User: An arginine on one helix of my target, a bacterial DUF2442 domain-containing protein, sits between two acidic side chains of an antibody Fv. How should I read this interface?

Target: MEFLPSVIRAEYRGGYRLHLTFNDNSQGTVDFARWFNGPIFEPLKDQGYFRRFFLEGGTVSWPNGADIAPETLYEHATSGQPA

Starting Fv: VH: DVQLQESGPSLVKPSQTLSLTCSVTGDSITNREWSWIRKFPGNRLEYMGYVNYVGDSGYNPSLKSRISITRDTSKNQYYLDLNSVTTEDTATYYCANLRYGYWGQGTLVTVSA VL: DIVLTQSPATLSVTPGNSVSLSCRASQSVGRNLHWYQQKSHESPRLLIKFASELESGIPSRFSGSGSGTDFTLSINSVETEDFGMYFCQQPGSRLDTFGGGTKLEIK

The two are predicted to dock like this:
């Protein structure tokens, strides 16, 4: 049976880093700056805007519709240090 | 279902502080970004500001020296304070979550001597 | 700040006819543009998000199109319940803004 990771908690850790907790209770800190490519992610380079994140659809989202696939977050959170 | 309700005075004198409360039921306010919007006579909407998931607030630059938006997570409420009001602040005030389209019913605040 | 300009300011229509409402942004917002309806004595109601995504529970006669700076809300075969104000809104990188609104009224 395929596991579908889902973010259930996110805490800001400075810069562009969030500490994420997933539905299997695994945790990890992820640096989101690695994904700041393209127009939808440009506003996130402003740390004030980055801090406007919230949880939606099992992942981290921003008011402009930016998000990262929950599976991608899970891989980075559980495979060691955020890149 | 998520519900929002504004409460506070309907009449405020010029130079005073307008203070409103938004009570949220059906969801925790710590999980979302919550906003205040006002509608002037003549049907113009103005976004006033927010308090977000981490507890940060952001404000419309036109109001920045007069506005404060805060929350009390234990009461599941968030607040608007607008200082030094004038008759131009007469409007219907809404609390809202714009992402999901949740709005309170609105409360008319009249600023009059 | 991003200015949203809506036109026309008022649109008179006979029920059964179709209409289009315009919203123009002062700089590109991509597809990050939402549409609200507000009837008299009611709170705003979200119709369309991200330019073209119909909100759950909204009749299919409503649709949205556009990207960048030019956006359109279309109502196919207007019904009497559709009369009221329509606003576009963008959840921008600095601050959210609303358009000035279009009043849809019976002809």
């Amino acid at each position: 049976m395929e596991f579908l990771p889902s973010v259930i908690r996110a805490e800001y850790r400075g810069g562009y880093r969030l500490h994420l907790t997933f539905n299997d209770n695994s945790q990890g800190t992820v640096d989101f700056a690695r994904w700041f490519n393209g127009p939808i992610f440009e506003p996130l380079k402003d740390q004030g805007y980055f801090r406007r994140f919230f949880l939606e659809g099992g992942t981290v989202s921003w008011p402009n519709g930016a998000d990262i696939a929950p599976e991608t977050l899970y891989e980075h959170a559980t495979s060691g240090q955020p890149a | 279902d998520v519900q929002l309700q504004e409460s506070g005075p309907s009449l405020v004198k010029p130079s005073q502080t307008l203070s409103l409360t938004c009570s949220v039921t059906g969801d925790s306010i710590t999980n979302r970004e919550w906003s205040w919007i006002r509608k002037f006579p003549g049907n113009r909407l103005e976004y006033m500001g927010y308090v977000n998931y981490v507890g940060d607030s952001g404000y419309n630059p036109s109001l920045k020296s007069r506005i404060s938006i805060t929350r009390d997570t234990s009461k599941n409420q968030y607040y608007l304070d607008l200082n030094s009001v004038t008759t131009e602040d007469t409007a219907t005030y809404y609390c809202a979550n714009l992402r999901y389209g949740y709005w309170g019913q609105g409360t008319l605040v009249t600023v009059s001597a | 700040d991003i200015v949203l300009t809506q036109s026309p300011a008022t649109l008179s229509v006979t029920p059964g006819n179709s209409v289009s409402l315009s919203c123009r942004a002062s700089q590109s917002v991509g597809r990050n543009l939402h549409w609200y309806q507000q009837k008299s004595h009611e709170s705003p109601r979200l119709l369309i998000k991200f330019a073209s995504e119909l909100e759950s529970g909204i009749p299919s006669r409503f649709s949205g199109s556009g990207s960048g700076t030019d956006f359109t809300l279309s109502i196919n075969s207007v019904e009497t319940e559709d009369f009221g104000m329509y606003f576009c809104q963008q959840p921008g990188s600095r601050l959210d803004t609303f358009g000035g609104g279009t009043k849809l009224e019976i002809k």

Expert: The structures and outcomes here are all computed predictions, and real binding may differ. Numbering runs sequentially along each chain. That arginine, target Arg52, forms salt bridges with heavy-chain Glu33 and light-chain Asp96. CDR-H2 covers target Arg51, Phe53 and Phe54, CDR-H3 reaches target Glu56, and the light chain meets the target loop from Pro63 to Gly65.

User: What does heavy-chain Val54Ile do?

Expert: It gives a better predicted binder and becomes the template, the design that further substitutions build on. Both side chains at this CDR-H2 position rest against target Arg51 and Phe53, so isoleucine's extra carbon probably just fills the space better.

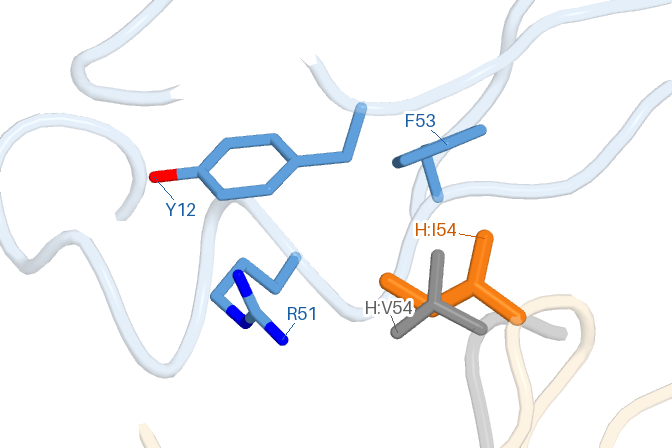
Heavy-chain Val54Ile, with the old side chain gray, the new one orange, and target Tyr12, Arg51 and Phe53 blue. In every panel, a dashed line is a polar contact in that particular model; the description keeps to bonds found in a majority of the models.

User: What about heavy-chain Tyr50Phe, Tyr53Arg and Ile54Met together?

Expert: The variant ranks about level, so the template stays. Phe50 still touches target Arg52, and Met54 adds target Tyr12. Arg53 gives up target Ala10 and Leu55 but stays against Phe53 and Phe54, hydrogen-bonding to the Phe53 backbone. Heavy-chain Asn52 loses its hydrogen bond and light-chain Asp96 its salt bridge, so gains and losses may cancel.

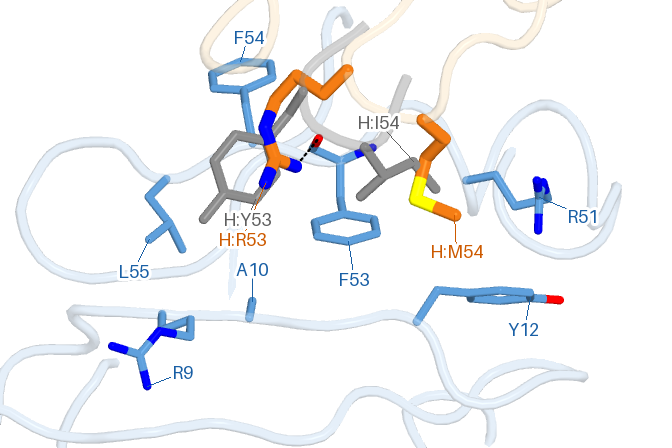
Heavy-chain Tyr53Arg and Ile54Met near target Tyr12, Arg51, Phe53 and Phe54.

User: And heavy-chain Asn52Arg and Tyr53Arg with light-chain Asp96Phe?

Expert: That combination is predicted to bind more weakly and is dropped. The Fv docks differently: the arginines leave the patch around target Arg51 and Phe53 for Phe3, Asp67 and Glu71, while Phe96 meets target Leu4 instead of pairing with Arg52. The added positive charge may suit the original basic patch poorly.

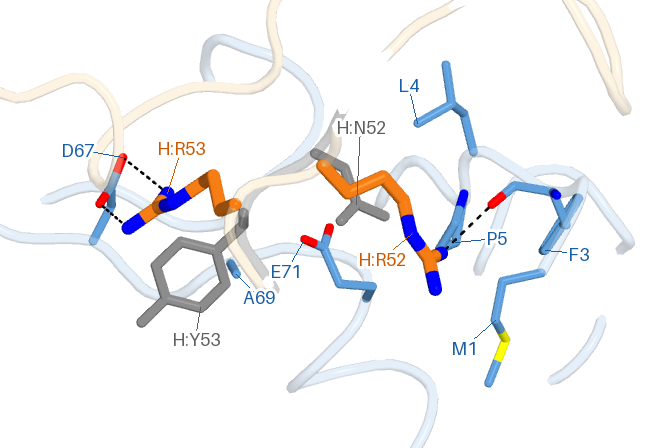
Heavy-chain Asn52Arg and Tyr53Arg near target Phe3, Asp67 and Glu71, with the old binder overlaid on the new pose.

User: How does light-chain Gly92Asn fare?

Expert: It is expected to enhance affinity and joins the template. Glycine in CDR-L3 only grazes target Tyr49 and Asn64, whereas asparagine hydrogen-bonds to Asn64, a plausible source of the gain. New backbone bonds from heavy-chain Asn31 to target Leu55 and light-chain Ser93 to target Arg52 may help, though heavy-chain Arg99 loses its bond to target Pro63.

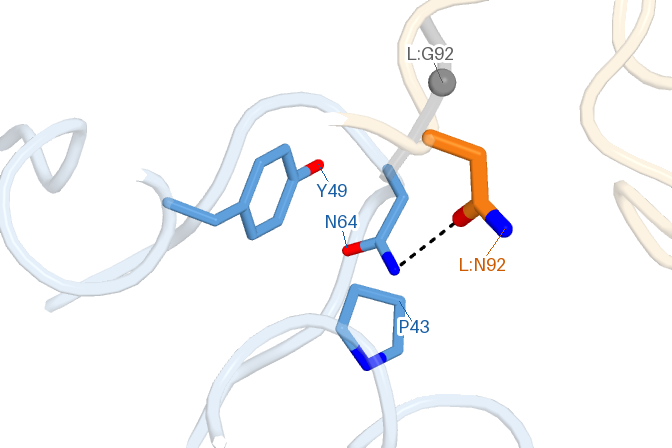
Light-chain Gly92Asn beside target Pro43, Tyr49 and Asn64.

User: What happens with heavy-chain Tyr100Arg?

Expert: Predicted affinity hardly moves, and tyrosine stays. This CDR-H3 residue trades a hydrogen bond with target Glu56 for a salt bridge, whose benefit may be offset by the cost of stripping water from the charges.

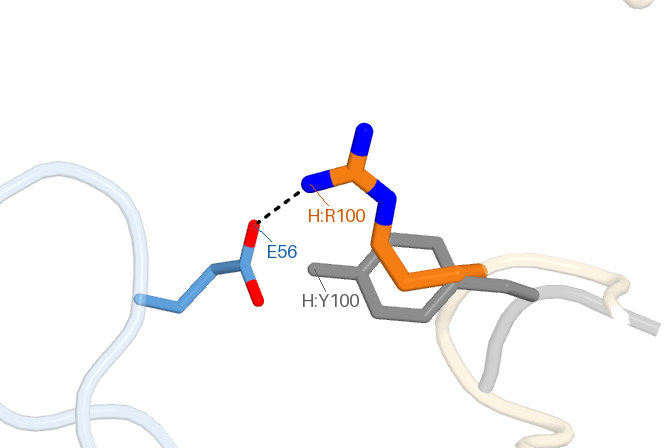
Heavy-chain Tyr100Arg beside target Glu56.

User: And light-chain Pro91Ser?

Expert: It is a far poorer predicted binder and is discarded. Proline lies against target Pro63, and its backbone hydrogen-bonds to target Tyr49. With serine, the Fv cannot be placed reliably. Perhaps this small, flexible residue supports CDR-L3 too little, but there are no dependable contacts to check.

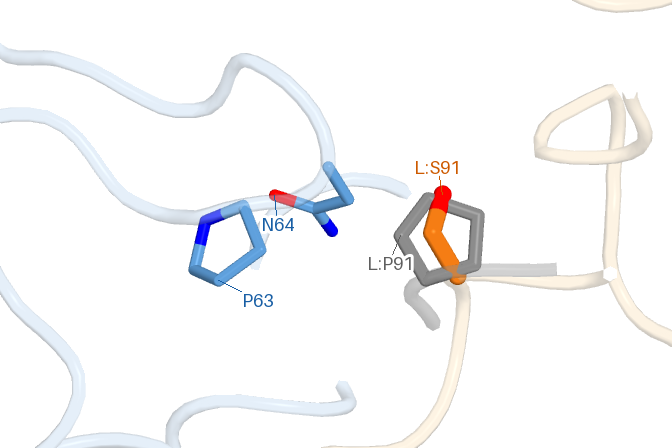
Light-chain Pro91Ser near target Pro63 and Asn64, with the variant overlaid on the earlier pose.

User: What about heavy-chain Asn31Leu and Tyr53Leu with light-chain Arg94His?

Expert: This round ranks far lower, so none is kept. Leu31 in CDR-H1 retains the backbone bond to target Leu55 but not the packing. Leu53 still touches target Phe53 and Phe54 but loses Ala10 and Leu55, and His94 lacks the salt bridge to target Asp46. Gains elsewhere apparently fail to compensate, and no single substitution can be blamed.

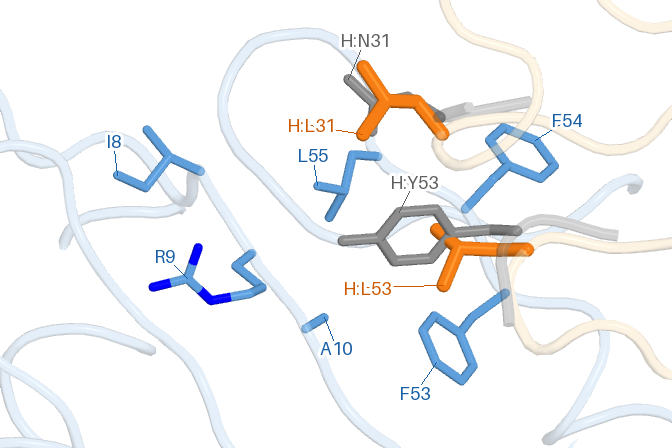
Heavy-chain Asn31Leu and Tyr53Leu near target Ala10, Phe53, Phe54 and Leu55.

User: What does heavy-chain Asn52Trp do?

Expert: It is expected to reduce affinity sharply, so asparagine stays. Tryptophan gives up the hydrogen bond to the target Arg51 backbone and leans on target Phe53, which heavy-chain Ile54 no longer touches. The bulky ring probably crowds CDR-H2.

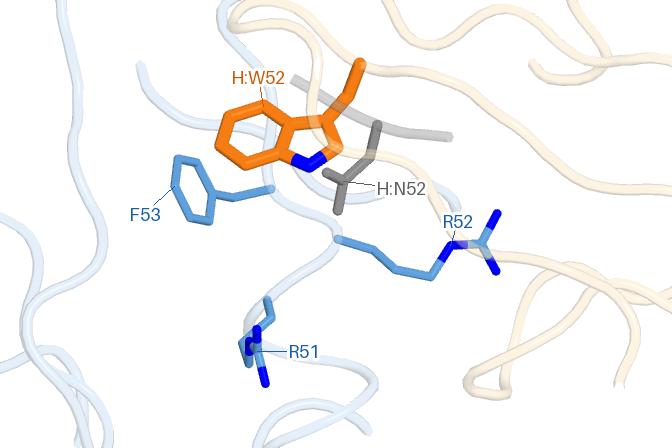
Heavy-chain Asn52Trp beside target Arg51, Arg52 and Phe53.

User: And light-chain Asn32Asp?

Expert: The two designs are about equal by the score, leaving the template unchanged. These similarly shaped side chains in CDR-L1 both touch target Asn64, and the new charge finds no partner.

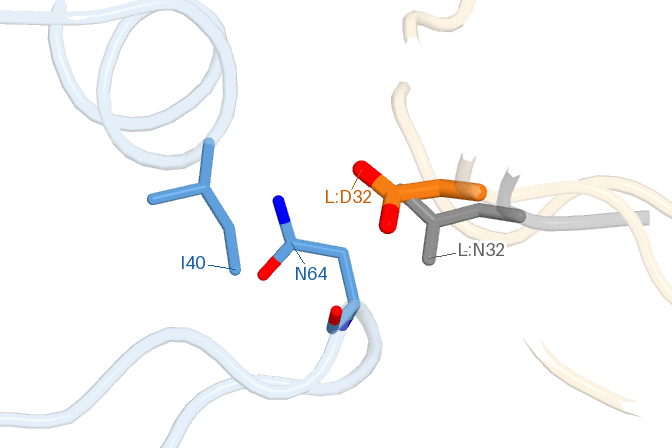
Light-chain Asn32Asp near target Ile40 and Asn64.

User: How does light-chain Asp96Gly fare?

Expert: It is inferior by the score and is set aside. Glycine makes no lasting contact in place of the salt bridge to target Arg52, and the pose changes, suggesting that aspartate helps orient the Fv.

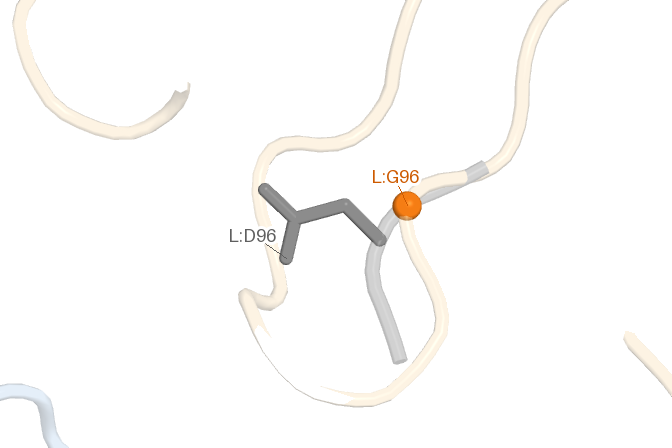
Light-chain Asp96Gly, with the old binder overlaid on the new pose and no target residue near enough to draw.

User: What about heavy-chain Asp56Glu with light-chain Asn32Ala and Arg94Glu?

Expert: This variant is predicted to bind more tightly and becomes the template. Heavy-chain Glu56 keeps the salt bridge to target Arg51, and light-chain Ala32 still touches target Asn64, against which light-chain Asn92 now packs too. Yet light-chain Glu94 replaces a salt bridge to target Asp46 with like charges close together, and heavy-chain Asn31 lets go of target Leu55. The contacts do not readily explain the gain.

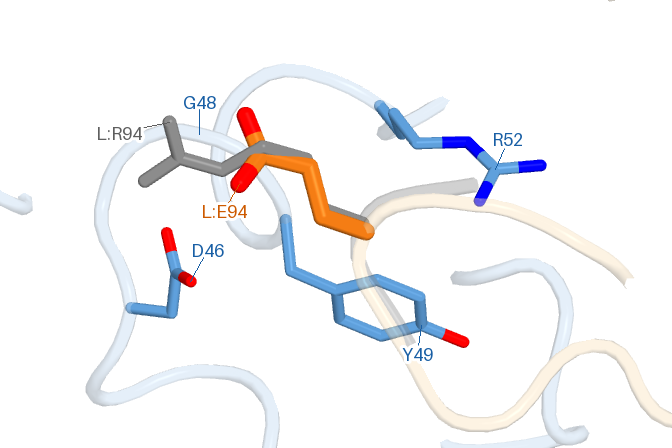
Light-chain Arg94Glu near target Asp46, Gly48, Tyr49 and Arg52.

User: And light-chain Pro91Asn, Asn92Tyr and Ser93Ala?

Expert: Expected affinity is about the same, so the template holds. Asn91 preserves proline's contacts and adds a hydrogen bond to the target Pro63 backbone, so proline seems replaceable in this setting. Tyr92 reaches target Pro39 and Pro43, while Ala93 trades a backbone bond to target Arg52 for contact with Pro43. Heavy-chain Tyr53 loses its packing against target Ala10, which may offset these additions.

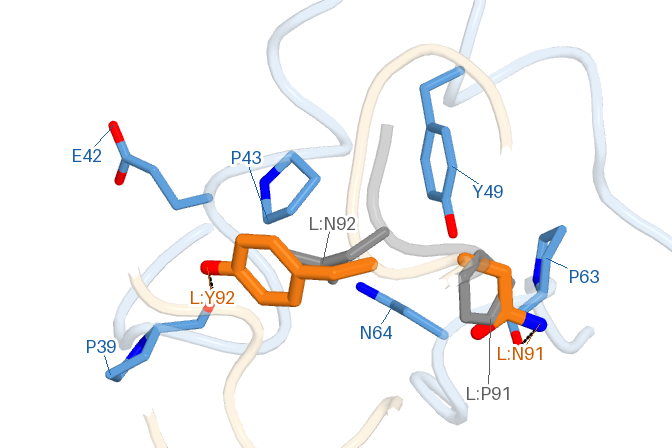
Light-chain Pro91Asn and Asn92Tyr near target Pro39, Pro43, Pro63 and Asn64.

User: What happens with heavy-chain Tyr53Gly?

Expert: It is predicted to bind far more weakly and is rejected. Tyrosine spans target Ala10, Phe53, Phe54 and Leu55 and hydrogen-bonds to the Ala10 backbone. Glycine does none of this, and uncovering that hydrophobic patch likely costs more than heavy-chain Asn31 recovers by returning to target Leu55.

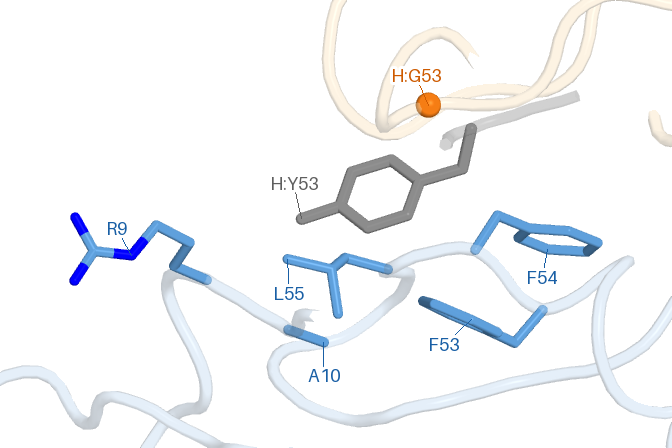
Heavy-chain Tyr53Gly beside target Ala10, Phe53, Phe54 and Leu55.

User: And light-chain Phe50Ser?

Expert: It is a comparable predicted binder, and phenylalanine stays. The CDR-L2 ring touches target Asn64 and Gly65, while serine makes no consistent contact. Aromatic packing against this polar loop apparently contributes little.

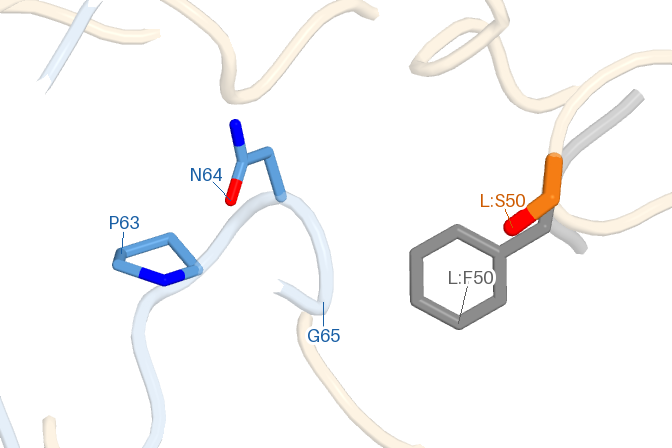
Light-chain Phe50Ser near target Pro63, Asn64 and Gly65.

User: What about heavy-chain Tyr100Asn with light-chain Gly30Asp and Asn92Tyr?

Expert: This round ranks higher and becomes the template. Asn100 keeps the hydrogen bond to target Glu56, and Asp30 reaches target Pro39 and Ile40, which glycine does not engage. Tyr92 covers target Pro39, Ile40 and Pro43, hydrogen-bonds to the Pro39 backbone, and holds target Tyr49 and Asn64 through its own backbone. Heavy-chain Arg99 exchanges its salt bridge with target Glu56 for a hydrogen bond to Ser61. Covering the nonpolar helix surface may explain the gain, but no substitution is tested alone.

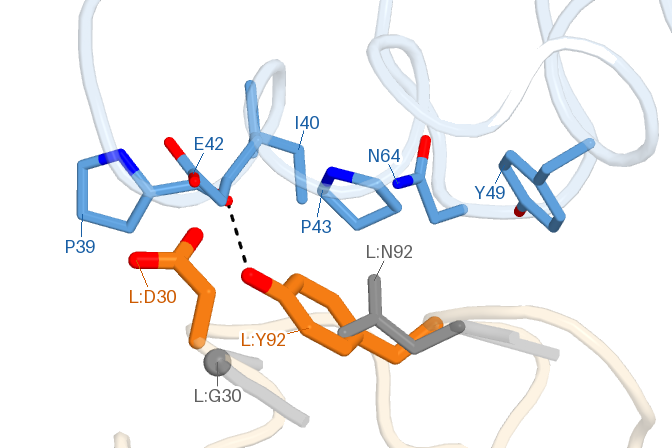
Light-chain Gly30Asp and Asn92Tyr near target Pro39, Ile40, Pro43 and Asn64.

User: Which design is best overall?

Expert: The current template, which is a far better predicted binder than the starting Fv and has a confidently modelled interface. It carries heavy-chain Val54Ile, Asp56Glu and Tyr100Asn, and light-chain Gly30Asp, Asn32Ala, Gly92Tyr and Arg94Glu.

Final Fv: VH: DVQLQESGPSLVKPSQTLSLTCSVTGDSITNREWSWIRKFPGNRLEYMGYVNYIGESGYNPSLKSRISITRDTSKNQYYLDLNSVTTEDTATYYCANLRNGYWGQGTLVTVSA VL: DIVLTQSPATLSVTPGNSVSLSCRASQSVDRALHWYQQKSHESPRLLIKFASELESGIPSRFSGSGSGTDFTLSINSVETEDFGMYFCQQPYSELDTFGGGTKLEIK

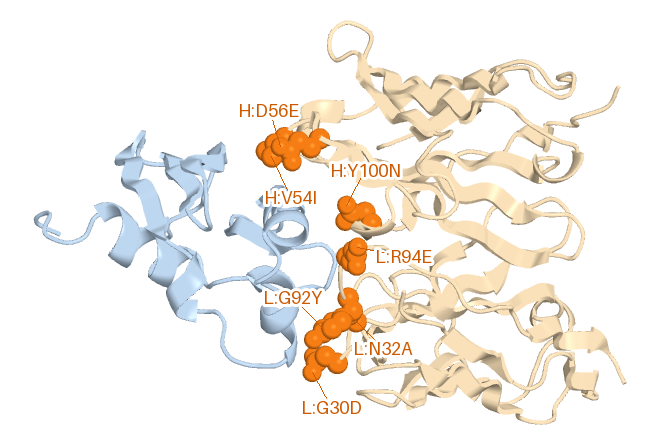
The whole final complex, with the target pale blue, the binder pale orange, and side chains that differ from the start as orange spheres.

User: So what does this target want from a binder?

Expert: The predictions favor acidic partners for its arginines: heavy-chain Glu33 and light-chain Asp96 at target Arg52, and an acid at heavy-chain position 56 for target Arg51. Around target Phe53 and Phe54, they favor compact Asn52, hydrophobic Ile54 and a long side chain at position 53 of the heavy chain. Tyrosine serves there, and arginine is tolerated in one combination.

On the light chain, they favor Pro91 against target Pro63 and a hydrogen-bonding side chain at position 92. Asparagine helps there by itself, while tyrosine, alongside Asp30 in the best design, extends the interface over target Pro39 and Ile40. Heavy-chain position 100 accepts several polar partners for target Glu56, and light-chain positions 32 and 50 look permissive.

The predictions argue against glycine at heavy-chain 53 or light-chain 96, bulk at heavy-chain 52, and serine at light-chain 91.